Designing a minibinder against an acyl-CoA thioester hydrolase

The site on this acyl-CoA thioester hydrolase poses a mixed chemical problem. A beta strand, flanked by loops, offers backbone hydrogen bonds among acidic, basic and hydrophobic side chains, and a binder has to repay the cost of stripping water from the polar groups it covers. All structures and outcomes here are computed, and none comes from a binding experiment.

Target sequence: MTDQSAPPPVATAQARSRIEWVDTDAAGIYHNSTVTRLVESVEAQLVRERGLDGYFPVAPRVRFEADFEAPLYFGQEVTTTLSVTNLGRSSMTFEFEVWGEEFEGAPRARAARGRYVTVHLDRSGPGPARSTPWPPDWVERLTRR

Starting binder: DDDDDEVYISYYVDPDYGYLAVSFYTYRGGRLHMVTYYYLFSDFDELSEDEIQAIVEYYLRIFLKERRAR

Here is the predicted structure of the unmutated complex.
Amino acid sequence: MTDQSAPPPVATAQARSRIEWVDTDAAGIYHNSTVTRLVESVEAQLVRERGLDGYFPVAPRVRFEADFEAPLYFGQEVTTTLSVTNLGRSSMTFEFEVWGEEFEGAPRARAARGRYVTVHLDRSGPGPARSTPWPPDWVERLTRR
Amino acid sequence: DDDDDEVYISYYVDPDYGYLAVSFYTYRGGRLHMVTYYYLFSDFDELSEDEIQAIVEYYLRIFLKERRAR
């Protein structure tokens, strides 16, 4: 037997939400920025759950990649899953899935999937921002069971 | 087999948060694929059109190199 499964993530979070009018065009079909909104909301939840106070100002996103696989509609419930799949010295790699729940007779389907990277930047000194190791207590909080 | 080799490019400058986002879109088997790179710029910098073009070209080379590696 060949085991091709990915290793378990460092940390994971998910949330259920609903597609709002701001997320859609005039026809009620979501636009690409909706994925970003959903993912950032779950990232904020993960950061809060793990106590990474002050994460967002020092951890800008540097690369984001997505495949858009199915539409989402106004009023549709969605489940967004976010996992830290790699914790580097100064970077974090996230993988996400956005699933549209059963809606008006259409079965549950994955609407989008992708990955992105944030980098820990030190902007406290003069000169250009530098990447810097994550605080050790953040690493401990992310990796603890 | 290369009908989806076209690359669509867009960018957006957010001066309030200090970044330029450069996005590359391709279709692979009818599915839209997007990669966005973020260029962070420091205070007092306004990116000229020439500078934006140079940054876009830089990220395009990275994007194409990554695409070939797949």

The starting minibinder lays its third strand along target V62 to F68, pairing backbone with backbone. Every substitution is in the binder, and each round is compared with the running best, initially this design.

How do Y25W, M34D, T36D and Y37W look for predicted binding?

Prediction: Very poor; binding deteriorates sharply. The binder moves to a different pose. Binder M34 and T36 lose their backbone bonds to target A66 and F64; instead, D34 hydrogen-bonds to the target's R89–S91 stretch and D36 forms a salt bridge with target R89. The new tryptophans both reach target V62. Acids may be ill suited to positions beside the target's phenylalanines.

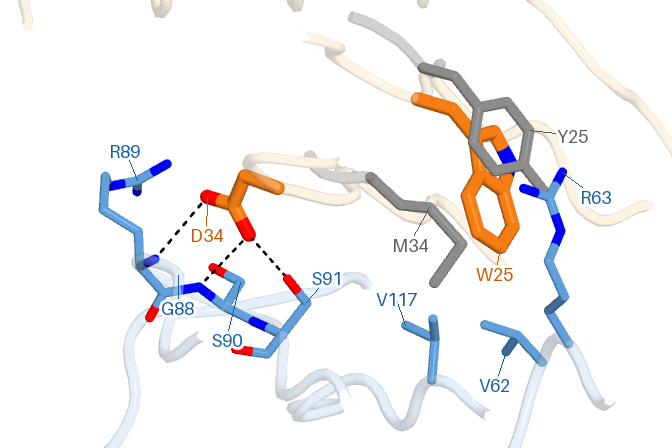
M34D and Y25W near target V62, R63, G88–S91 and V117, with the old binder laid onto the new pose, old side chains gray, new ones orange and target residues blue. Here and below, any dashes link polar atoms that lie close in one sampled model; a bond that most other predictions lack is treated as absent in the text.

Evaluate L32N with E66K: a better, worse or equivalent predicted binder?

Prediction: A worse binder. The asparagine keeps leucine's backbone bond and contact with target F68, though it is a more polar neighbor for that ring. On the binder's helix, E66 forms a salt bridge with target R63, whereas lysine puts positive charge beside it. Turning attraction into repulsion plausibly contributes.

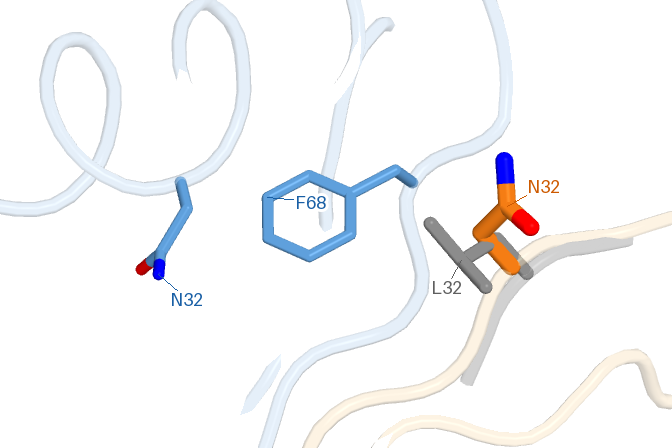
L32N with target N32 and F68.

Classify the modelled effect of V35A, T36N, Y38F and R70K on affinity: enhancing, neutral or detrimental?

Prediction: Strongly detrimental. No reliable pose emerges. In the running best, binder V35 rests against target R63 and E65, T36 pairs with target F64, and Y38 hydrogen-bonds to target R61. Alanine offers less surface and phenylalanine lacks tyrosine's hydroxyl, but the cause cannot be singled out.

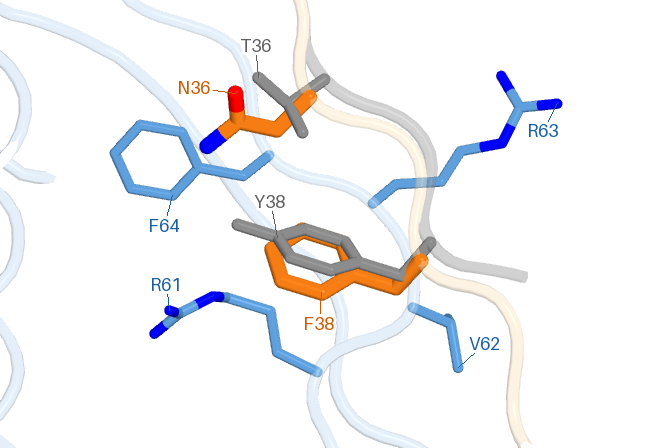
Y38F and T36N with target R61 through F64.

Assess whether R31K, H33N, M34F and V35L damage predicted binding.

Prediction: They do; binding suffers badly. Binder K31 loses arginine's salt bridge with target E69. Yet N33 still hydrogen-bonds to target E65 and D67, L35 keeps valine's partners, and F34 adds contact with target N32 and A66. The contacts do not explain so large a loss.

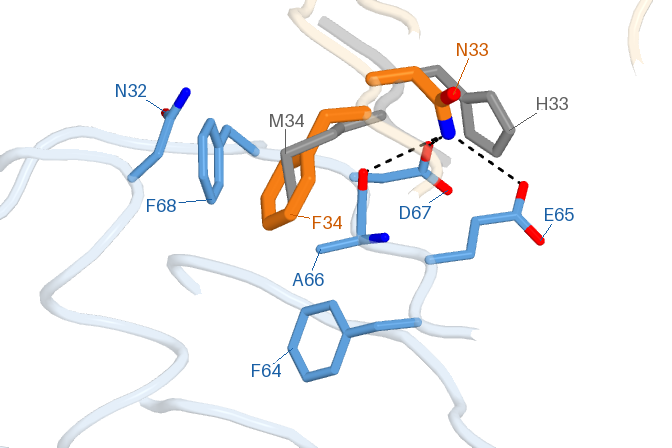
M34F and H33N with target N32 and F64 through F68.

What is the binding outlook for Y38W with L40Y?

Prediction: Promising; binding improves. Binder W38 gives up tyrosine's hydrogen bond to target R61 but keeps the backbone bond to V62 and spreads across R61 through F64. Where binder L40 touches only target P60, Y40 also reaches R61 and L121 and hydrogen-bonds to the R61 backbone. Broad rings probably suit this patch of proline, leucine and long arginine side chains. Both substitutions enter the running best.

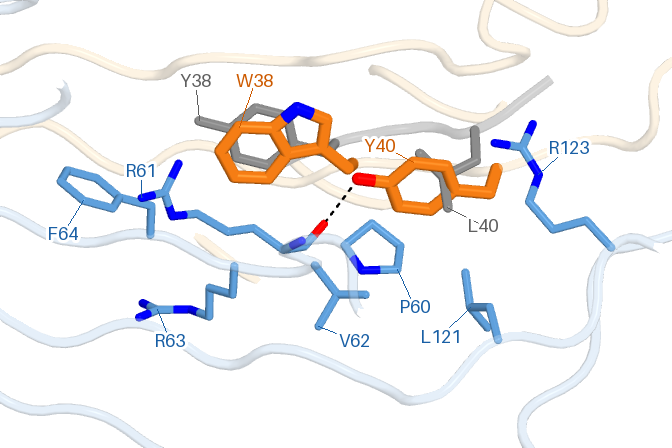
Y38W and L40Y with target P60 through F64, L121 and R123.

Are V35E, Y37L, F44M and D45L expected to make a better, worse or equivalent binder?

Prediction: A worse one. Binder E35 turns valine's contact with target R63 into a salt bridge, but also sits near the negative charge of target E65, which may offset the benefit. Binder L37 still touches target R63, L45 settles against target G127, and position 44 remains without a steady partner.

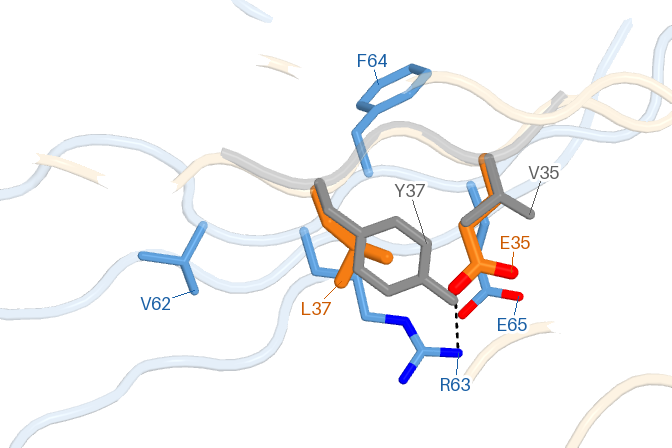
V35E and Y37L with target V62 through E65.

Is the computed effect of F44I with R70K on affinity enhancing, neutral or detrimental?

Prediction: Neutral. Neither residue at binder position 44 holds a lasting contact with the target. At the binder's tip, lysine loses the salt bridge that R70 makes with target E65, suggesting that this charge pair contributes little. The running best stays as it is.

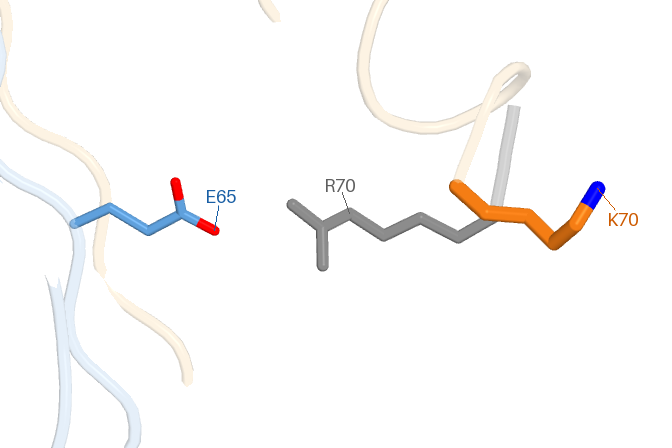
R70K with target E65.

Do G18E, T36S, W38I and S42R harm modelled binding?

Prediction: They do, severely. Binder I38 keeps its backbone bond to target V62 but no longer reaches R63 or F64, and E18 loses glycine's backbone bond to target R123. Binder S36 stays paired with target F64, while R42 gains a hydrogen bond to the target G127 backbone. Losing tryptophan's coverage is a likely contributor.

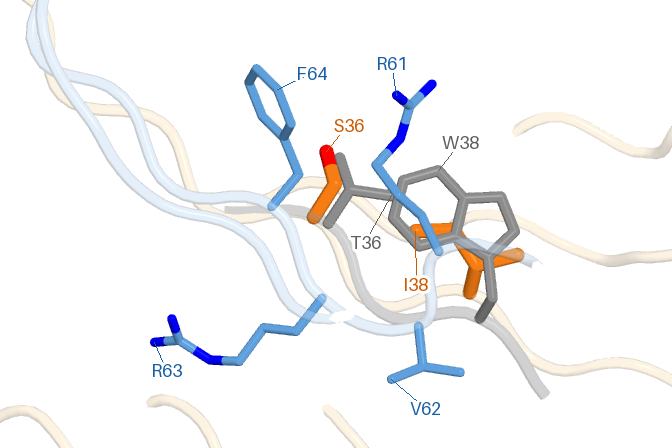
W38I and T36S with target R61 through F64.

How does predicted binding look with T36A and Y40L?

Prediction: Poor; it deteriorates. Binder A36 preserves the backbone pairing, but L40 touches only target L121, giving up tyrosine's hold on P60 and R61. Binder M34 and V35 also slip from target F68 and R63, respectively. This supports a role for the tyrosine, although the smaller residue at 36 may share responsibility.

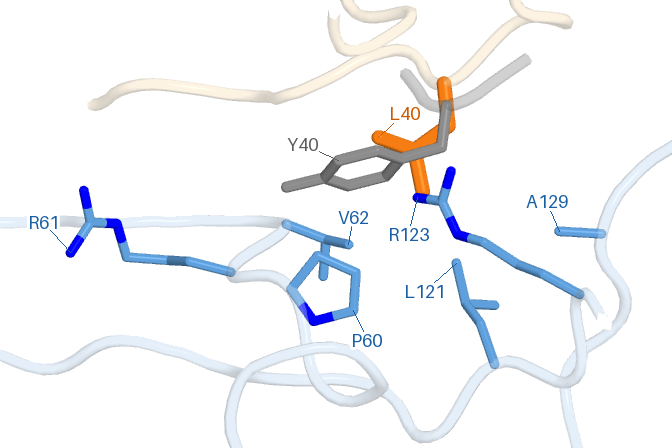
Y40L with target P60 through V62, L121, R123 and A129.

Evaluate Y25E, T36I, S42D and F44D: a better, worse or equivalent binder in the model?

Prediction: A much worse binder. The variant has no dependable placement on the target. Beforehand, binder Y25 only grazes target N32, S42 brushes target G125 and G127, F44 has no steady partner, and T36 pairs with target F64. Adding several acids together may be unfavorable, but these contacts do not reveal the cause.

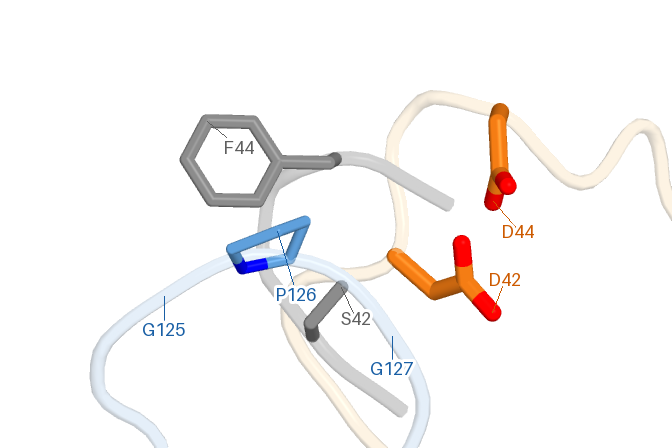
S42D and F44D near target G125 through G127, with the variant laid onto the earlier design's pose.

Classify the expected effect of S23T, Y25E, R31N and T36I on affinity: enhancing, neutral or detrimental?

Prediction: Enhancing. Binder I36 keeps threonine's backbone bond to target F64 and adds packing against it. Isoleucine is branched like threonine, which suits a strand, but is nonpolar, so it plausibly fits the phenylalanine better. Binder T23, E25 and N31 make little or no contact, while M34 and V35 lose touch with target F64 and R63, respectively.

All four substitutions are carried forward, with no credit assignable to one alone. Y25E and T36I also appear in the previous round, so their effect seems to depend on what accompanies them.

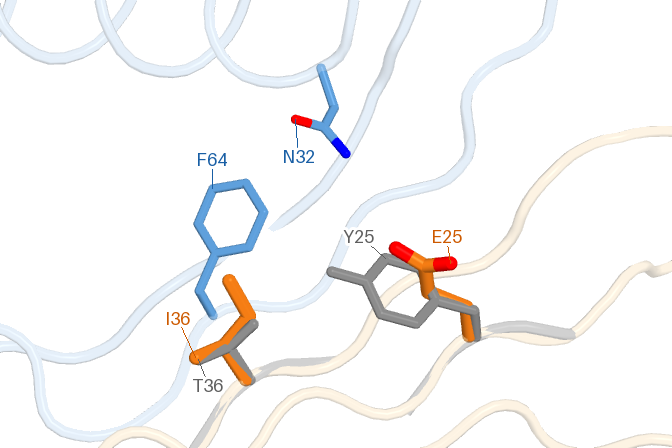
T36I and Y25E with target N32 and F64.

Assess whether V35W with W38V damages computed binding.

Prediction: It does; binding suffers greatly. The model finds no convincing pose. Valine is probably too short to replace binder W38 across target R61 through F64, echoing the round with isoleucine there. Tryptophan may also crowd the spot where binder V35 meets target E65.

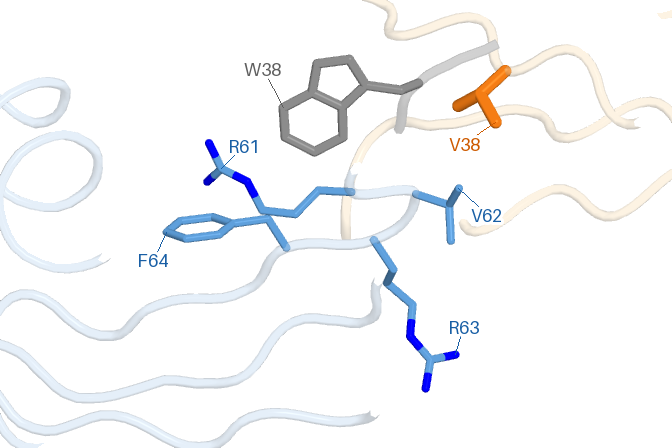
W38V with target R61 through F64.

How do L32W, I36F, Y37Q and S42Y look for modelled binding?

Prediction: Very poor; binding falls steeply. The binder's position becomes uncertain. In the running best, binder L32 and I36 lie against target F68 and F64, Y37 against target R63, and S42 hydrogen-bonds to the backbone of target G125 and G127. Larger rings may not fit these close contacts, though that cannot be checked without a pose.

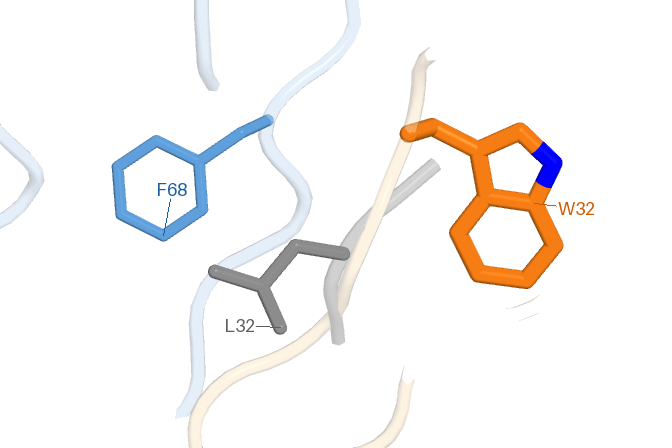
L32W with target F68.

Should D16E with G29D give a better, worse or equivalent predicted binder?

Prediction: An equivalent one. Both positions lie in binder loops and have no steady target contact before or after, which probably explains the tolerance. Binder R70 is no longer near the like charge of target R63, with no evident benefit. Neither substitution is kept.

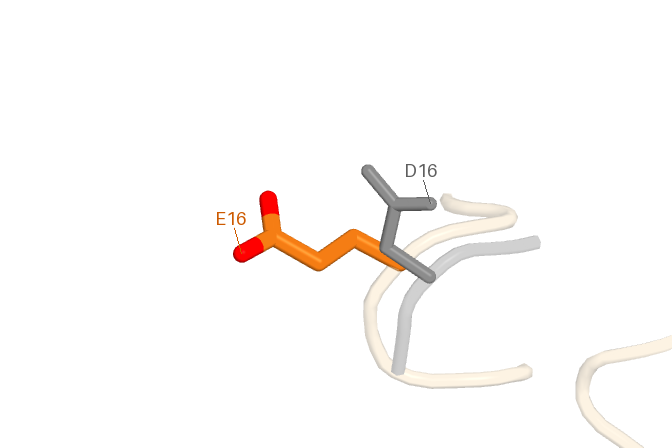
D16E, with no target residue close enough to be drawn.

Are R28S, I36G, Y37E and F41L expected to be enhancing, neutral or detrimental for affinity?

Prediction: Detrimental. Binder G36 still pairs with target F64 but has no side chain to lay against it, and glycine tends to destabilize strands. Binder S28 loses arginine's salt bridge with target D67, E37 gains one with target R63, and L41 keeps its backbone bond to target R123. The new charge pair apparently cannot offset the losses.

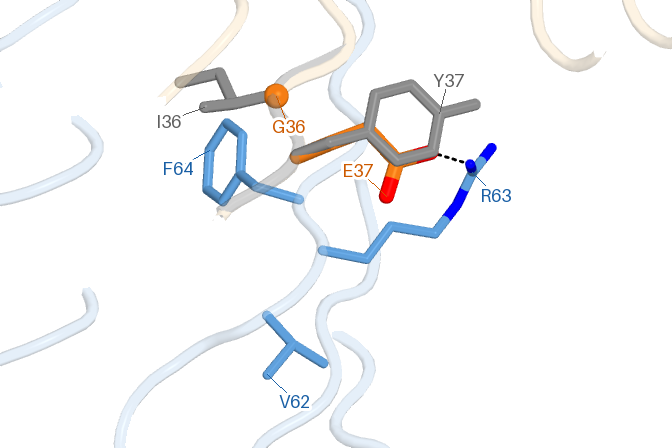
I36G and Y37E with target V62 through F64.

Do R28I, N31R, Y37W and S42D damage expected binding?

Prediction: They don't; binding is stable. Binder I28 gives up the salt bridge with target D67 while R31 makes one with target E69. Binder W37 rests on target R63 as tyrosine does, and D42 touches target G127 without serine's hydrogen bonds. Gains and losses may cancel, or each may be small. The running best is unchanged.

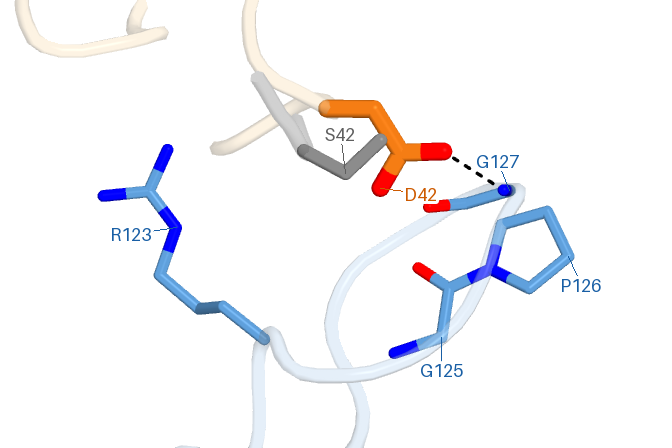
S42D with target R123 and G125 through G127.

What is the binding outlook for G18Y, R28M, Y37W and E66W?

Prediction: Poor; binding deteriorates. Binder Y18 keeps the backbone bond to target R123, and W37 stays against target R63. However, M28 and W66 lose salt bridges with target D67 and R63, and binder H33 and V35 stop packing against target E65. Since the previous round tolerates W37 and the loss of R28, suspicion falls more on positions 66 and 18.

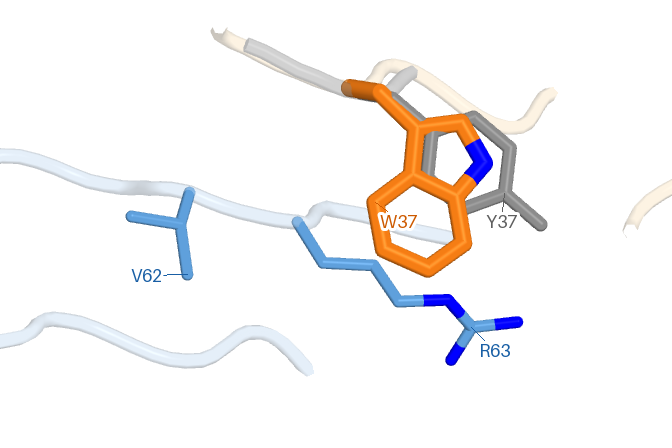
Y37W with target V62 and R63.

Evaluate H33R, M34K, E66Q and R70Y: a better, worse or equivalent predicted binder?

Prediction: A worse binder. Binder R33 forms salt bridges with target E65 and D67 but approaches the positive target R113. Binder K34 retains its backbone bond to target A66 yet loses methionine's packing against N32 and F68. Binder Q66 trades the salt bridge with target R63 for a hydrogen bond, and Y70 has no steady contact. Lost nonpolar packing and weaker charge pairing at 66 may outweigh the gains.

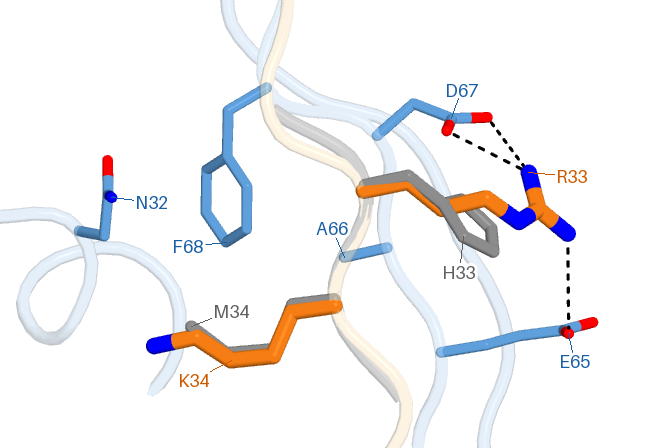
M34K and H33R with target N32 and E65 through F68.

The overall best design carries Y38W and L40Y together with S23T, Y25E, R31N and T36I. It is predicted to bind better than the starting design, and its interface is modelled with confidence.

Final binder: DDDDDEVYISYYVDPDYGYLAVTFETYRGGNLHMVIYWYYFSDFDELSEDEIQAIVEYYLRIFLKERRAR

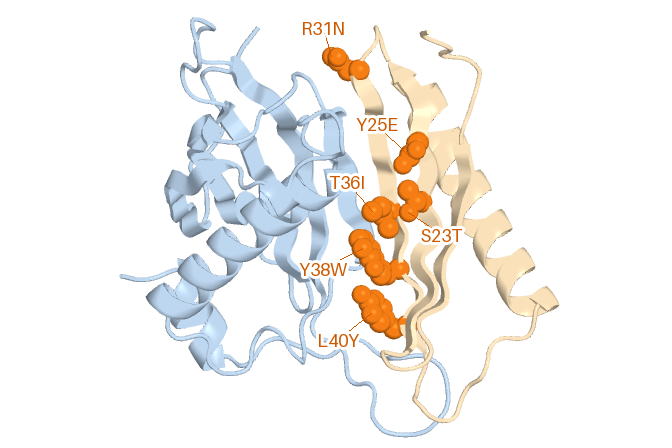
The whole final complex, with the target pale blue, the binder pale orange and side chains that differ from the start shown as orange spheres.

What does this target want from a binder? The predictions favor a strand whose positions 32, 34, 36 and 38 pair with the backbone of target F68, A66, F64 and V62. They favor moderately sized nonpolar side chains at the first three (leucine, methionine and isoleucine), then broad aromatics: tryptophan at 38 across target R61 to F64, and tyrosine at 40 against target P60, R61 and L121. They also favor keeping binder H33 and V35 beside target E65, and an acid at binder position 66 facing target R63.

The predictions disfavor variants that shrink 38 or 40, put charge at 34 or 36, strip the side chain from 36, or remove the acid at 66. Extra salt bridges alone do not ensure better modelled binding on this mixed-charge surface, while binder positions 16, 29, 44 and 70 appear to tolerate some change. Because every round combines substitutions, these preferences remain inferences about individual positions.